Designing a Two-Helix Binder for the Helical Face of E285

How does a small protein hold on to a surface that is greasy at one end and charged at the other? The target, E285, is a bacterial protein that offers a mostly helical face. One stretch is lined with nonpolar side chains: Ile4, Leu7, Ala8, Leu11, Leu14 and Met18. Another carries acids and histidines: Glu41, His42, Asp45 and His46. Near them stand the aromatic Trp85 and Tyr86. A binder has to bury nonpolar surface against the first stretch, answer charge and hydrogen-bonding groups in the second, and fit its side chains into the space available.

Target sequence: MNGIKALAASLNDLHQQMVLAYTPIVQDIIQSGSQDVQEIEHTLDHLLTCAGHPQGLLLFKSLCRHYYGIDPAAAAQHVHFYREWYEDQESEVRRSG

The binder is a 65-residue minibinder that meets this face with two helices joined by a loop. The first baseline is this design.

Starting binder sequence: SREERRRIIEEILETVQRLQRIVPVTAERDRQRGPGPGSEQTARHLAARGEGLAELHRAVEAALA

The two are predicted to dock like this:
Amino acid sequence: MNGIKALAASLNDLHQQMVLAYTPIVQDIIQSGSQDVQEIEHTLDHLLTCAGHPQGLLLFKSLCRHYYGIDPAAAAQHVHFYREWYEDQESEVRRSG
Amino acid sequence: SREERRRIIEEILETVQRLQRIVPVTAERDRQRGPGPGSEQTARHLAARGEGLAELHRAVEAALA
């Protein structure tokens, strides 16, 4: 129990702090139909710091879908940022096989 | 086992280090967009996240020693 569980819990806690802070912000943007590009992109940039966690990724995807209805190219660019941070880091650089 | 434990801890380290690289990129994009509503709150939030990551990084390194 022990050290690994404490480390994993601490990492999860950091992600949960972001999810708690940004859930109402994302909900308000979507429910109000906001087209405030500066706020939306600001929020998407911050959500990347928790998009590796399932709940953070749900928030990120929801806001990307909203933004896609406003500026599809910009929304696709934020999806591209997600892939750069979370999909390319390990398997292609250090394949064991 | 000991090898599996180390592998799990190294995965946590990699995640922490990735997040530590994202935080300054986020801060830079905030600066390029300029100040807006809530800029101070989000800057404090980002700083707190950086501090939490640094603390976790030290705990992970202690676990690998």
């Amino acid at each position: 129990m022990n050290g690994i569980k404490a480390l994993a819990a601490s990492l999860n806690d950091l992600h949960q702090q972001m999810v708690l802070a940004y859930t109402p912000i994302v909900q308000d943007i979507i429910q109000s139909g906001s087209q405030d590009v500066q706020e939306i992109e600001h929020t998407l940039d911050h959500l990347l710091t928790c998009a590796g966690h399932p709940q953070g990724l749900l928030l990120f995807k929801s806001l990307c879908r909203h933004y896609y209805g406003i500026d599809p190219a910009a929304a696709a660019q934020h999806v591209h940022f997600y892939r750069e941070w979370y999909e390319d880091q390990e398997s292609e650089v250090r394949r064991s096989g | 086992s000991r090898e599996e434990r180390r592998r799990i801890i190294e995965e946590i380290l990699e995640t922490v280090q990735r997040l530590q690289r994202i935080v300054p990129v986020t801060a830079e994009r905030d600066r390029q967009r300029g100040p807006g509503p809530g800029s101070e709150q989000t800057a404090r939030h980002l700083a707190a996240r950086g501090e939490g990551l640094a603390e976790l990084h030290r705990a992970v390194e202690a676990a690998l020693a």

Structures and binding effects alike are computed, the effects coming from a structure prediction model's own scoring of the interface; nothing here is measured. Each mutant below is compared with the baseline of the moment, which is replaced only when a mutant is predicted to do better. Most mutants combine several edits, so an outcome belongs to the set.

What's Ile22Leu/Leu56Tyr/Ala63Phe likely to do to predicted binding? In the baseline, Ile22 on helix 1 sits against the target's Leu48, Thr49, Trp85 and Tyr86. Leu56 on helix 2 is packed among Leu7, Ser10 and Leu11, while Ala63, further along that helix, only grazes Leu7.

Result: Likely diminish it, and by a large margin. The model finds no trustworthy placement for the mutant, so its new contacts can't be read. One plausible reason is crowding, since Tyr56 and Phe63 are both larger than the residues they replace. The baseline stays.

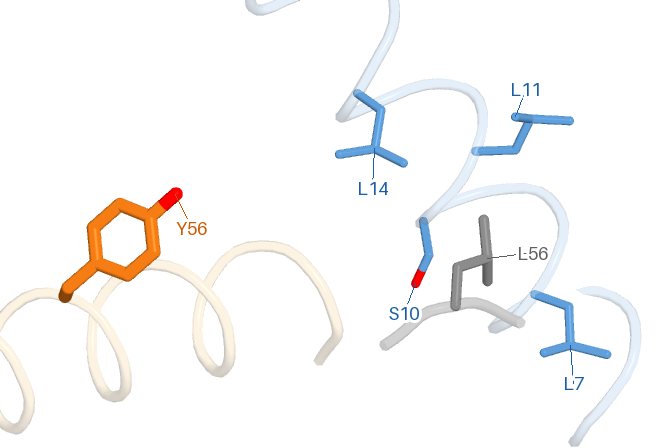
Close-up of Leu56Tyr laid onto the earlier design's pose, with the old side chain gray, the new one orange and the target's Leu7, Ser10, Leu11 and Leu14 blue. Only one of the repeated predictions is pictured each time, with dashes for its possible hydrogen bonds; the description keeps to bonds found in a majority of the models.

Up, down, or flat: predicted binding after Thr26Ile/His45Tyr/Arg49Asn? Thr26 on helix 1 lies against the target's Asp45 and His46. On helix 2, His45 rests on Met18, and Arg49 packs on Met18 and Thr49 while hydrogen-bonding to Thr49 and to the backbone of Leu14 and Thr49.

Result: Down, plainly. Ile26 keeps its predecessor's contacts and Tyr45 adds Ala21 to Met18, but Asn49 keeps only Met18 and loses every hydrogen bond. Asparagine is short and polar, so it probably replaces neither the reach nor the packing of arginine. The baseline is unchanged.

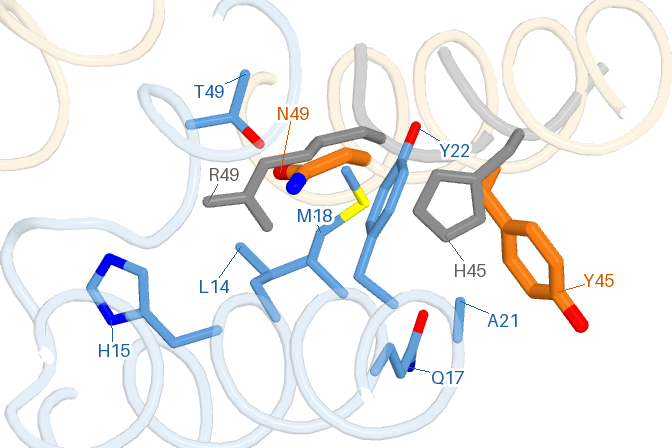
Close-up of Arg49Asn and His45Tyr with the target's Leu14, His15, Gln17, Met18, Ala21, Tyr22 and Thr49.

Any predicted binding penalty from Arg18Tyr/Val25Ile/Arg33His? All three positions are on helix 1. Arg18 packs on the target's Trp85 and Tyr86 and hydrogen-bonds to the backbone of Trp85. Val25 also touches Trp85. Arg33 makes marginal contact with Gln38, Glu41, His42 and Asp45.

Result: Yes, a heavy penalty. The mutant's position at the interface is too uncertain to list contacts. A possible contributor is His33, which is shorter than arginine and less reliably positive, and so a weaker partner for the acids Glu41 and Asp45. The edits were made together, so this remains a guess, and the mutant is set aside.

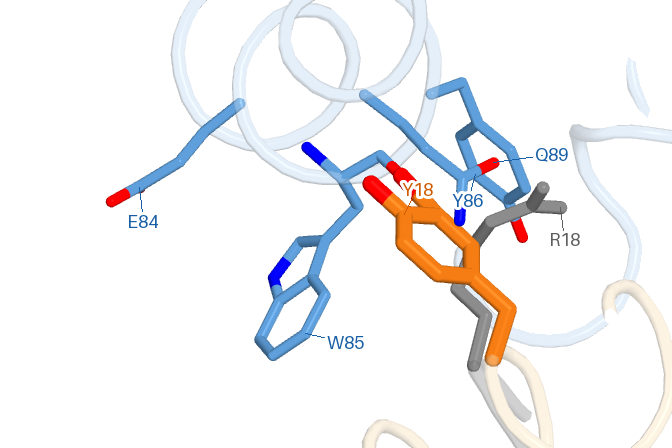
Close-up of Arg18Tyr with the target's Glu84, Trp85, Tyr86 and Gln89.

Would you expect Arg5Leu/Glu14Lys/Val60Ile to destabilise the predicted binder–target complex? Arg5, near the start of helix 1, packs on the target's Ile4. Glu14, on the same helix, has no steady contact with the target. Val60, toward the end of helix 2, packs on Leu7.

Result: Yes, the complex is likely destabilised, by a plain margin. Yet Leu5 keeps Ile4 and adds Met1, Ile60 stays on Leu7, and Thr26 gains a hydrogen bond to the backbone of Asp45. Lys14 still touches nothing steadily. The contacts don't explain the loss, and the baseline stands.

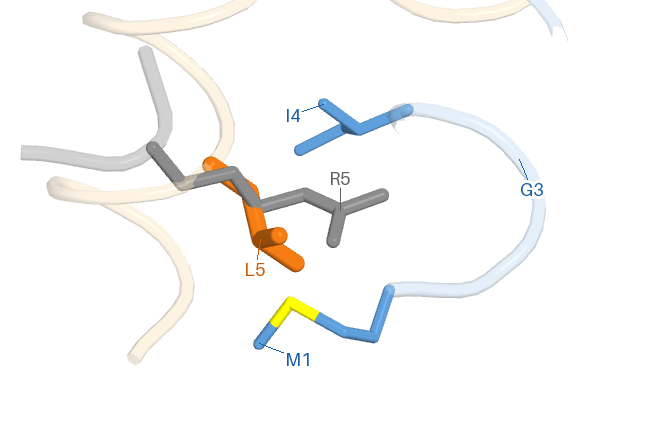
Close-up of Arg5Leu with the target's Met1, Gly3 and Ile4.

Could Val16Tyr/Arg18Gln/Gly52Phe cost the binder some of its predicted grip on the target? Val16 on helix 1 just brushes the target's Leu11, and Gly52 on helix 2 just brushes Leu14. Arg18 has the Trp85 and Tyr86 contacts described above.

Result: Yes, the grip loosens greatly. Again the model reaches no dependable arrangement, so there are no new contacts to compare. Large rings at positions 16 and 52, where a valine and a glycine sat close to the target, may simply take up too much room. The baseline is kept.

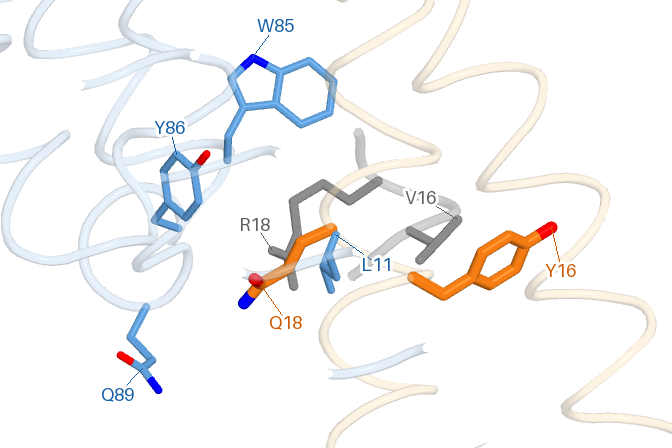
Close-up of Arg18Gln and Val16Tyr with the target's Leu11, Trp85, Tyr86 and Gln89.

Estimate whether Arg5Glu/Glu14Gln/Arg29Lys improves, impairs, or maintains predicted binding. Arg5 packs on the target's Ile4, and Glu14 has no steady contact. Arg29, on helix 1, packs on Asp45 and Phe81 and forms a salt bridge with Asp45.

Result: Likely improves, by a plain margin. Glu5 still rests on Ile4, and Gln14 remains without steady contact. Lys29 gives up Phe81 but keeps the salt bridge, as expected when one positive side chain replaces another beside an acid. Elsewhere, Thr42 reaches Tyr22, His45 reaches Ala21 and Arg49 hydrogen-bonds to His15. Which edit helps is not resolved. This mutant becomes the baseline.

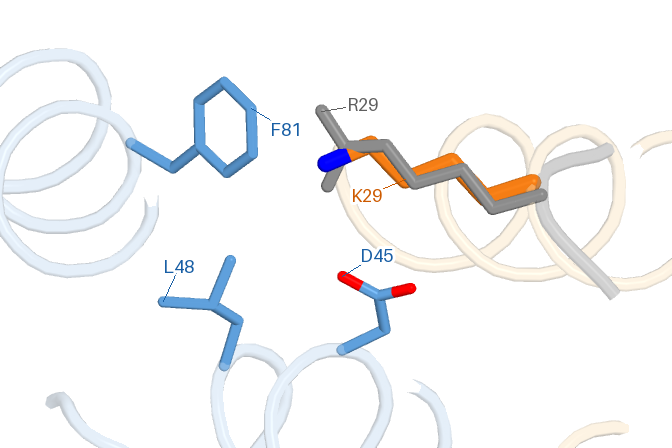
Close-up of Arg29Lys with the target's Asp45, Leu48 and Phe81.

What's Glu5Met/Ile12Tyr likely to do to predicted binding? Both edits are on helix 1. Glu5, newly carried in the baseline, packs on the target's Ile4, and Ile12 packs on Leu7 and Ala8.

Result: Likely diminish it, severely. The predicted pose is not firm enough to say what Met5 or Tyr12 touches. Tyrosine is bulkier than isoleucine and carries a polar hydroxyl, so it may fit poorly against Leu7 and Ala8, though Met5 could share the blame. The baseline carries on.

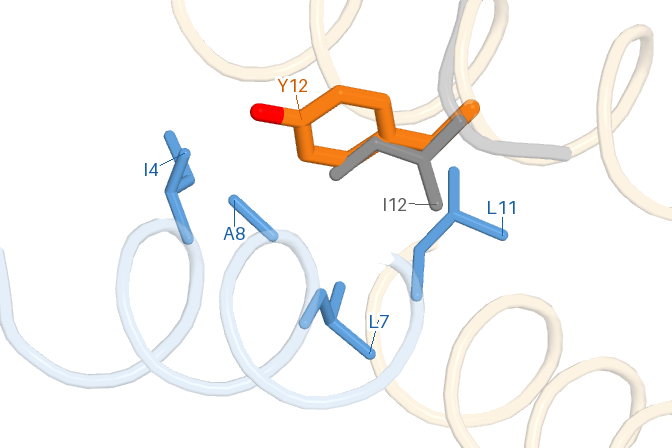
Close-up of Ile12Tyr with the target's Ile4, Leu7, Ala8 and Leu11.

Up, down, or flat: predicted binding after Leu19Met/Asp30Glu/Leu46Met? On helix 1, Leu19 packs on the target's His15, while Asp30 packs on His46 and hydrogen-bonds to both His42 and His46. Leu46 on helix 2 also packs on His46.

Result: Down, a long way. Met19 holds His15 and adds Thr49, and Met46 stays on His46. Glu30, however, keeps only the hydrogen bond to His42. Its acid is the same but its side chain is longer, which may suit the pair of histidines less well. Arg49 also loses its hydrogen bonds to His15 and the backbone of Leu14, and Thr42 loses Tyr22. The baseline remains.

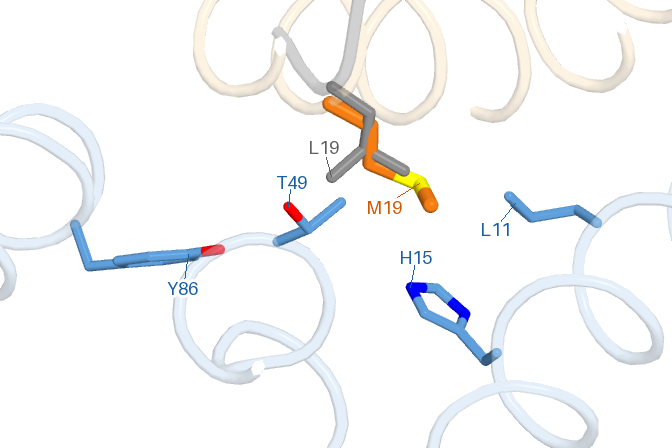
Close-up of Leu19Met with the target's Leu11, His15, Thr49 and Tyr86.

Any predicted binding penalty from Ile9Glu/Ser39Thr/Arg49Asn? Ile9 on helix 1 packs on the target's Ile4 and Leu7. Ser39, at helix 2, makes slight contact with His42. Arg49 packs on Leu14, Met18 and Thr49, and hydrogen-bonds to His15, Thr49 and the backbone of Leu14 and Thr49.

Result: Yes, a large one. No reliable binding arrangement emerges, so the new contacts are unknown. The likeliest problem is Glu9, which would put a charge where a nonpolar side chain met Ile4 and Leu7; Asn49 may add to it. The mutant is not carried forward.

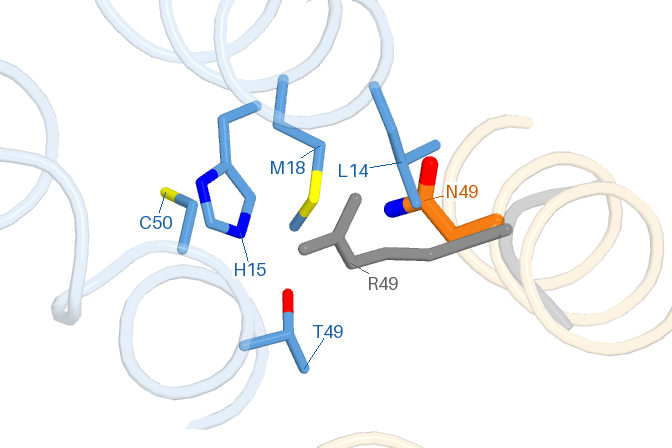
Close-up of Arg49Asn with the target's Leu14, His15, Met18, Thr49 and Cys50.

Would you expect Leu19Ile/Arg49Gln/Leu56Phe to destabilise the predicted binder–target complex? Leu19 packs on the target's His15, Arg49 has the broad set of contacts just described, and Leu56 packs on Leu7, Ser10 and Leu11.

Result: Yes, the complex is likely destabilised, and strongly. Ile19 and Phe56 keep the contacts of the residues they replace, but Gln49 retains only Met18 and a hydrogen bond to Thr49. Ile8 loses Ile4, and both Ile9 and Ile12 lose Leu7. The larger Phe56 may push the helices away from their earlier fit, but the edits can't be separated. The baseline holds.

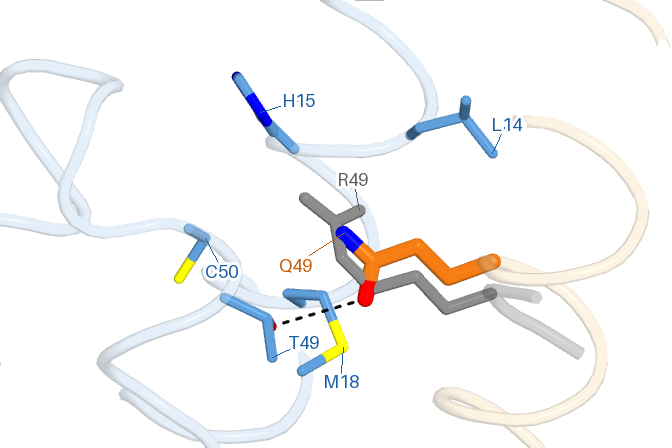
Close-up of Arg49Gln with the target's Leu14, His15, Met18, Thr49 and Cys50.

Could Lys29Arg/Arg49Phe/Val60Leu cost the binder some of its predicted grip on the target? Lys29 packs on and salt-bridges the target's Asp45. Arg49 still has its packing on Leu14, Met18 and Thr49 and its several hydrogen bonds. Val60 packs on Leu7.

Result: No, the grip tightens, and by a large margin. Arg29 keeps the salt bridge and regains Phe81, and Leu60 stays on Leu7. Phe49 gives up all the hydrogen bonds yet still packs on Leu14, Met18 and Thr49, where its large nonpolar ring probably suits the leucine and methionine. Some contacts of Ile8, Ile9 and Ile12 are lost, so the gain isn't a matter of more contacts everywhere. The three edits share the credit, and this mutant is the new baseline.

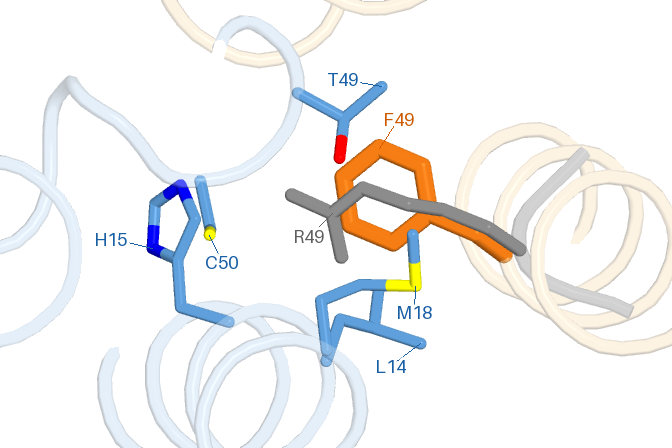
Close-up of Arg49Phe with the target's Leu14, His15, Met18, Thr49 and Cys50.

Estimate whether Leu19Phe/Leu60Ile improves, impairs, or maintains predicted binding. Leu19 now makes only marginal contact with the target's Leu11, His15, Thr49 and Tyr86. Leu60 packs on Leu7.

Result: Likely impairs, and badly. Phe19 packs firmly on His15, Thr49 and Tyr86, Ile60 keeps Leu7, and Ile8, Ile9 and Val16 all gain contacts. On contacts alone the mutant looks richer, so they don't account for the drop. The baseline is retained.

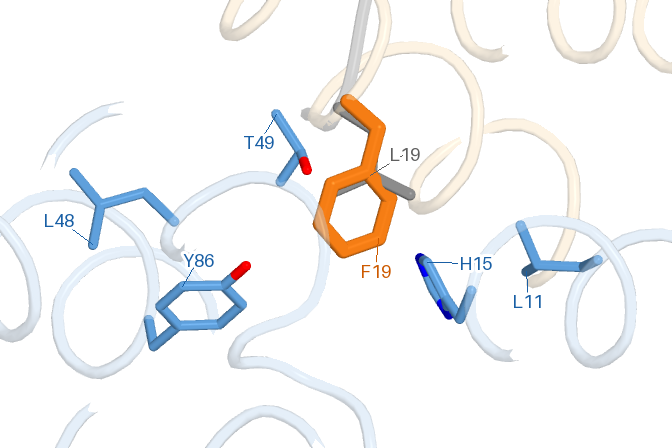
Close-up of Leu19Phe with the target's Leu11, His15, Leu48, Thr49 and Tyr86.

What's Gln14Glu/Leu60Ala likely to do to predicted binding? Gln14 has no steady contact with the target, and Leu60 packs on Leu7.

Result: Likely nothing. Glu14 still meets nothing steadily, and the small Ala60 scarcely reaches Leu7. Ile9 and Ile12 both pick up Leu7, which may make up for the side chain trimmed away at position 60. With no predicted gain, the baseline stays as it is.

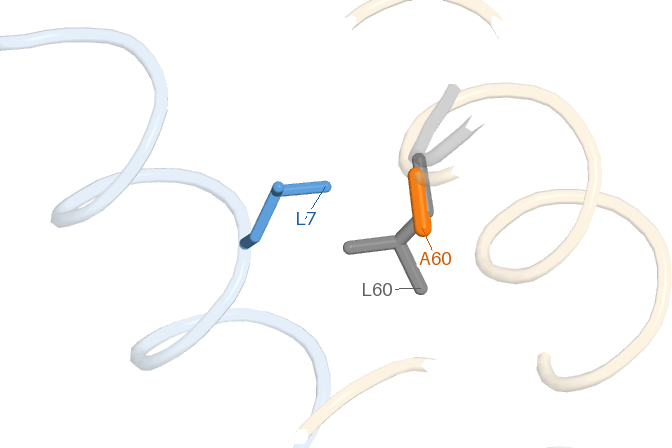
Close-up of Leu60Ala with the target's Leu7.

Up, down, or flat: predicted binding after Arg29Ile/Leu60Tyr? Arg29 packs on the target's Asp45 and Phe81 and salt-bridges Asp45. Leu60 packs on Leu7.

Result: Down, by a large margin. Tyr60 keeps Leu7 and hydrogen-bonds to the backbone of Leu7 and Ala8, while Ile29 still lies against Asp45. But isoleucine has no charge with which to pair with that acid, and the lost salt bridge is a reasonable suspect. Tyr60 can't be cleared, since the two edits came together. The baseline is untouched.

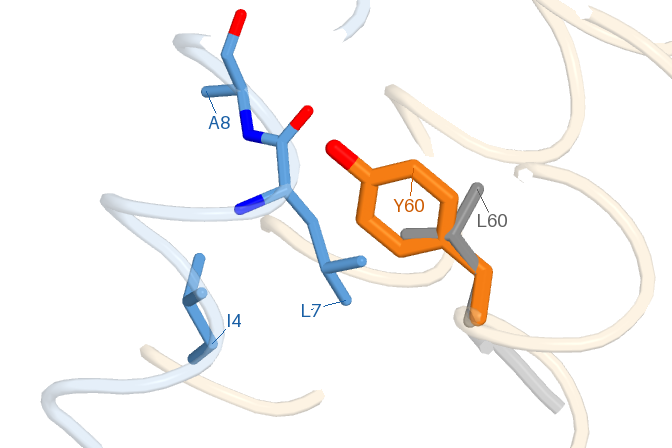
Close-up of Leu60Tyr with the target's Ile4, Leu7 and Ala8.

Any predicted binding penalty from Pro24Ala/Gly36Val? Pro24 lies in helix 1 and Gly36 in the loop between the helices. Neither has steady contact with the target.

Result: None; it's a bonus, of plain size. Val36 now packs on Gln38, Glu39 and His42, probably because it offers a side chain where glycine has none. Ala24 still touches nothing steadily. Thr26 gains a hydrogen bond to the backbone of Asp45 and Arg33 gains one to Gln38, while Arg18 loses Tyr86 and Arg29 loses Phe81. The share owed to each edit is unknown. This mutant becomes the baseline.

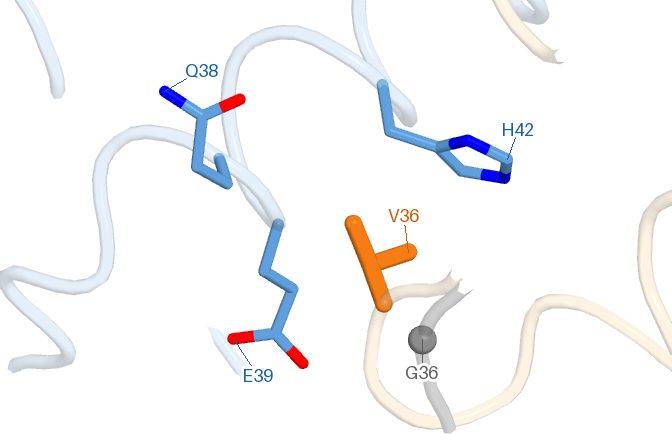
Close-up of Gly36Val with the target's Gln38, Glu39 and His42.

Would you expect Arg18Gln/Arg21Asn to destabilise the predicted binder–target complex? Both arginines are on helix 1, and both pack on the target's Trp85.

Result: No, complex stability likely stays the same. Gln18 and Asn21 still pack on Trp85, and Gln18 adds a hydrogen bond to its backbone. A positive charge therefore seems unnecessary at these two positions, perhaps because the contact with Trp85 survives without it. The baseline is kept.

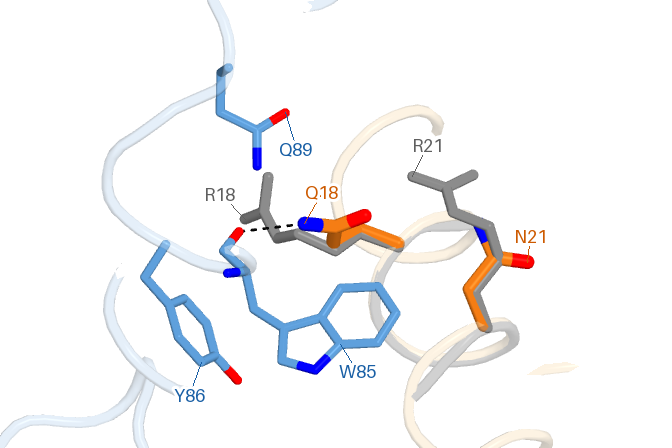
Close-up of Arg18Gln and Arg21Asn with the target's Trp85, Tyr86 and Gln89.

Could Arg18Val/Leu19Gly cost the binder some of its predicted grip on the target? Arg18 packs on the target's Trp85, and Leu19 makes only marginal contact with Leu11, His15, Thr49 and Tyr86.

Result: No, the grip stays as before. Val18 hardly reaches Trp85 and Gly19 has no steady contact, while Val16 gains Leu11 and Phe49 gains His15. Those new nonpolar and aromatic contacts may offset what is trimmed away. The baseline does not change.

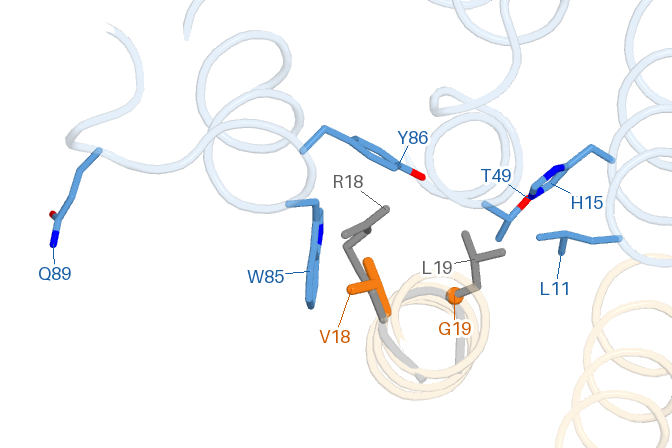
Close-up of Arg18Val and Leu19Gly with the target's Leu11, His15, Thr49, Trp85, Tyr86 and Gln89.

Estimate whether Glu5Val/Arg29Lys/Asp30Tyr improves, impairs, or maintains predicted binding. On helix 1, Glu5 packs on the target's Ile4, Arg29 packs on and salt-bridges Asp45, and Asp30 packs on His46 with hydrogen bonds to His42 and His46.

Result: Likely impairs, by a plain margin. Val5 and Lys29 keep their predecessors' contacts. Tyr30 packs on His42, Asp45 and His46 and hydrogen-bonds to Asp45, but the bonds to both histidines are gone. Losing an acid beside those histidines may matter more than the added ring. Thr26 and Arg33 also lose hydrogen bonds. The baseline survives.

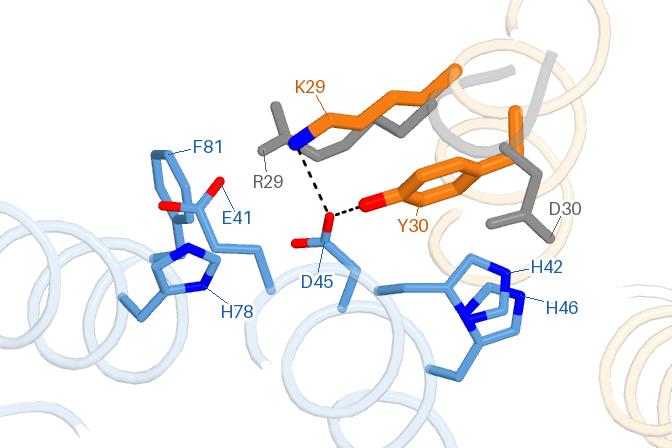
Close-up of Asp30Tyr and Arg29Lys with the target's Glu41, His42, Asp45, His46, His78 and Phe81.

What's Ala43Ser/Leu46Pro likely to do to predicted binding? Both edits are on helix 2. Ala43 has faint contact with the target's His46, and Leu46 packs on the same histidine.

Result: Likely diminish it, by a large margin. Pro46 still packs on His46, and Ser43 has only faint contact with His42. Proline generally disrupts a helix, which could explain a loss that the direct contact doesn't show. Thr26 and Arg33 lose hydrogen bonds as well. The baseline is not replaced.

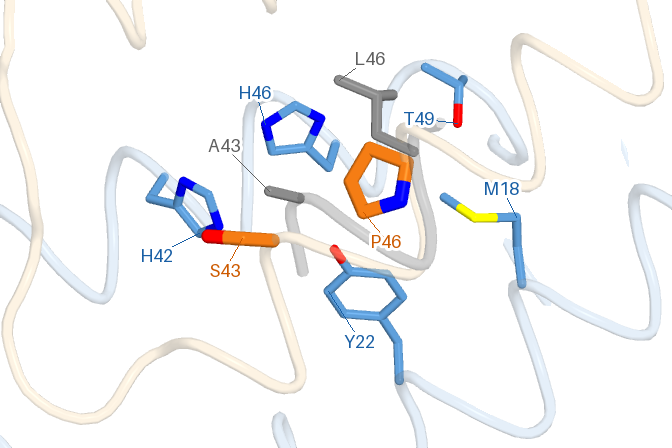
Close-up of Leu46Pro and Ala43Ser with the target's Met18, Tyr22, His42, His46 and Thr49.

The best design overall is thus the baseline set by Pro24Ala/Gly36Val. It is predicted to bind far better than the starting design, from which it differs by Arg5Glu, Glu14Gln, Pro24Ala, Gly36Val, Arg49Phe and Val60Leu.

Final binder sequence: SREEERRIIEEILQTVQRLQRIVAVTAERDRQRGPVPGSEQTARHLAAFGEGLAELHRALEAALA

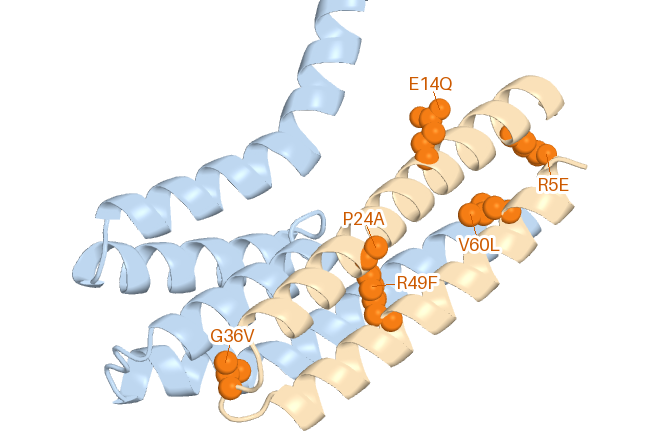
The whole final complex, with the target pale blue, the binder pale orange and the side chains that differ from the start shown as orange spheres.

What does this target want from a binder? Toward its nonpolar end, the predictions favor fitted nonpolar side chains: Ile8, Ile9 and Ile12 on helix 1, and Phe49, Leu53 and Leu56 on helix 2. Asparagine and glutamine at position 49 appear only in losing mutants, whereas phenylalanine arrives with the largest gain. Bulk is not welcome everywhere: both aromatic edits at position 56, and the one at position 12, come with large predicted losses. Position 60 is more tolerant, since alanine there, alongside Gln14Glu, costs nothing overall.

At the charged end, a positive side chain at position 29 to pair with the target's Asp45 looks worth keeping, as does Asp30 facing His42 and His46. Arg33 answers Glu41 and Asp45, and a small nonpolar side chain at position 36 is favored over glycine. Near Trp85, Ile22 and Val25 carry nonpolar contact, while positions 18 and 21 accept uncharged replacements in the later baseline. At position 5, glutamate is favored, and the nonpolar replacements all sit in losing mutants, for reasons the contacts leave unclear.

The predictions advise against a charge at position 9, proline within helix 2, and judging a mutant by its number of contacts. Because the edits came in groups, these are leads to test one at a time, not settled rules.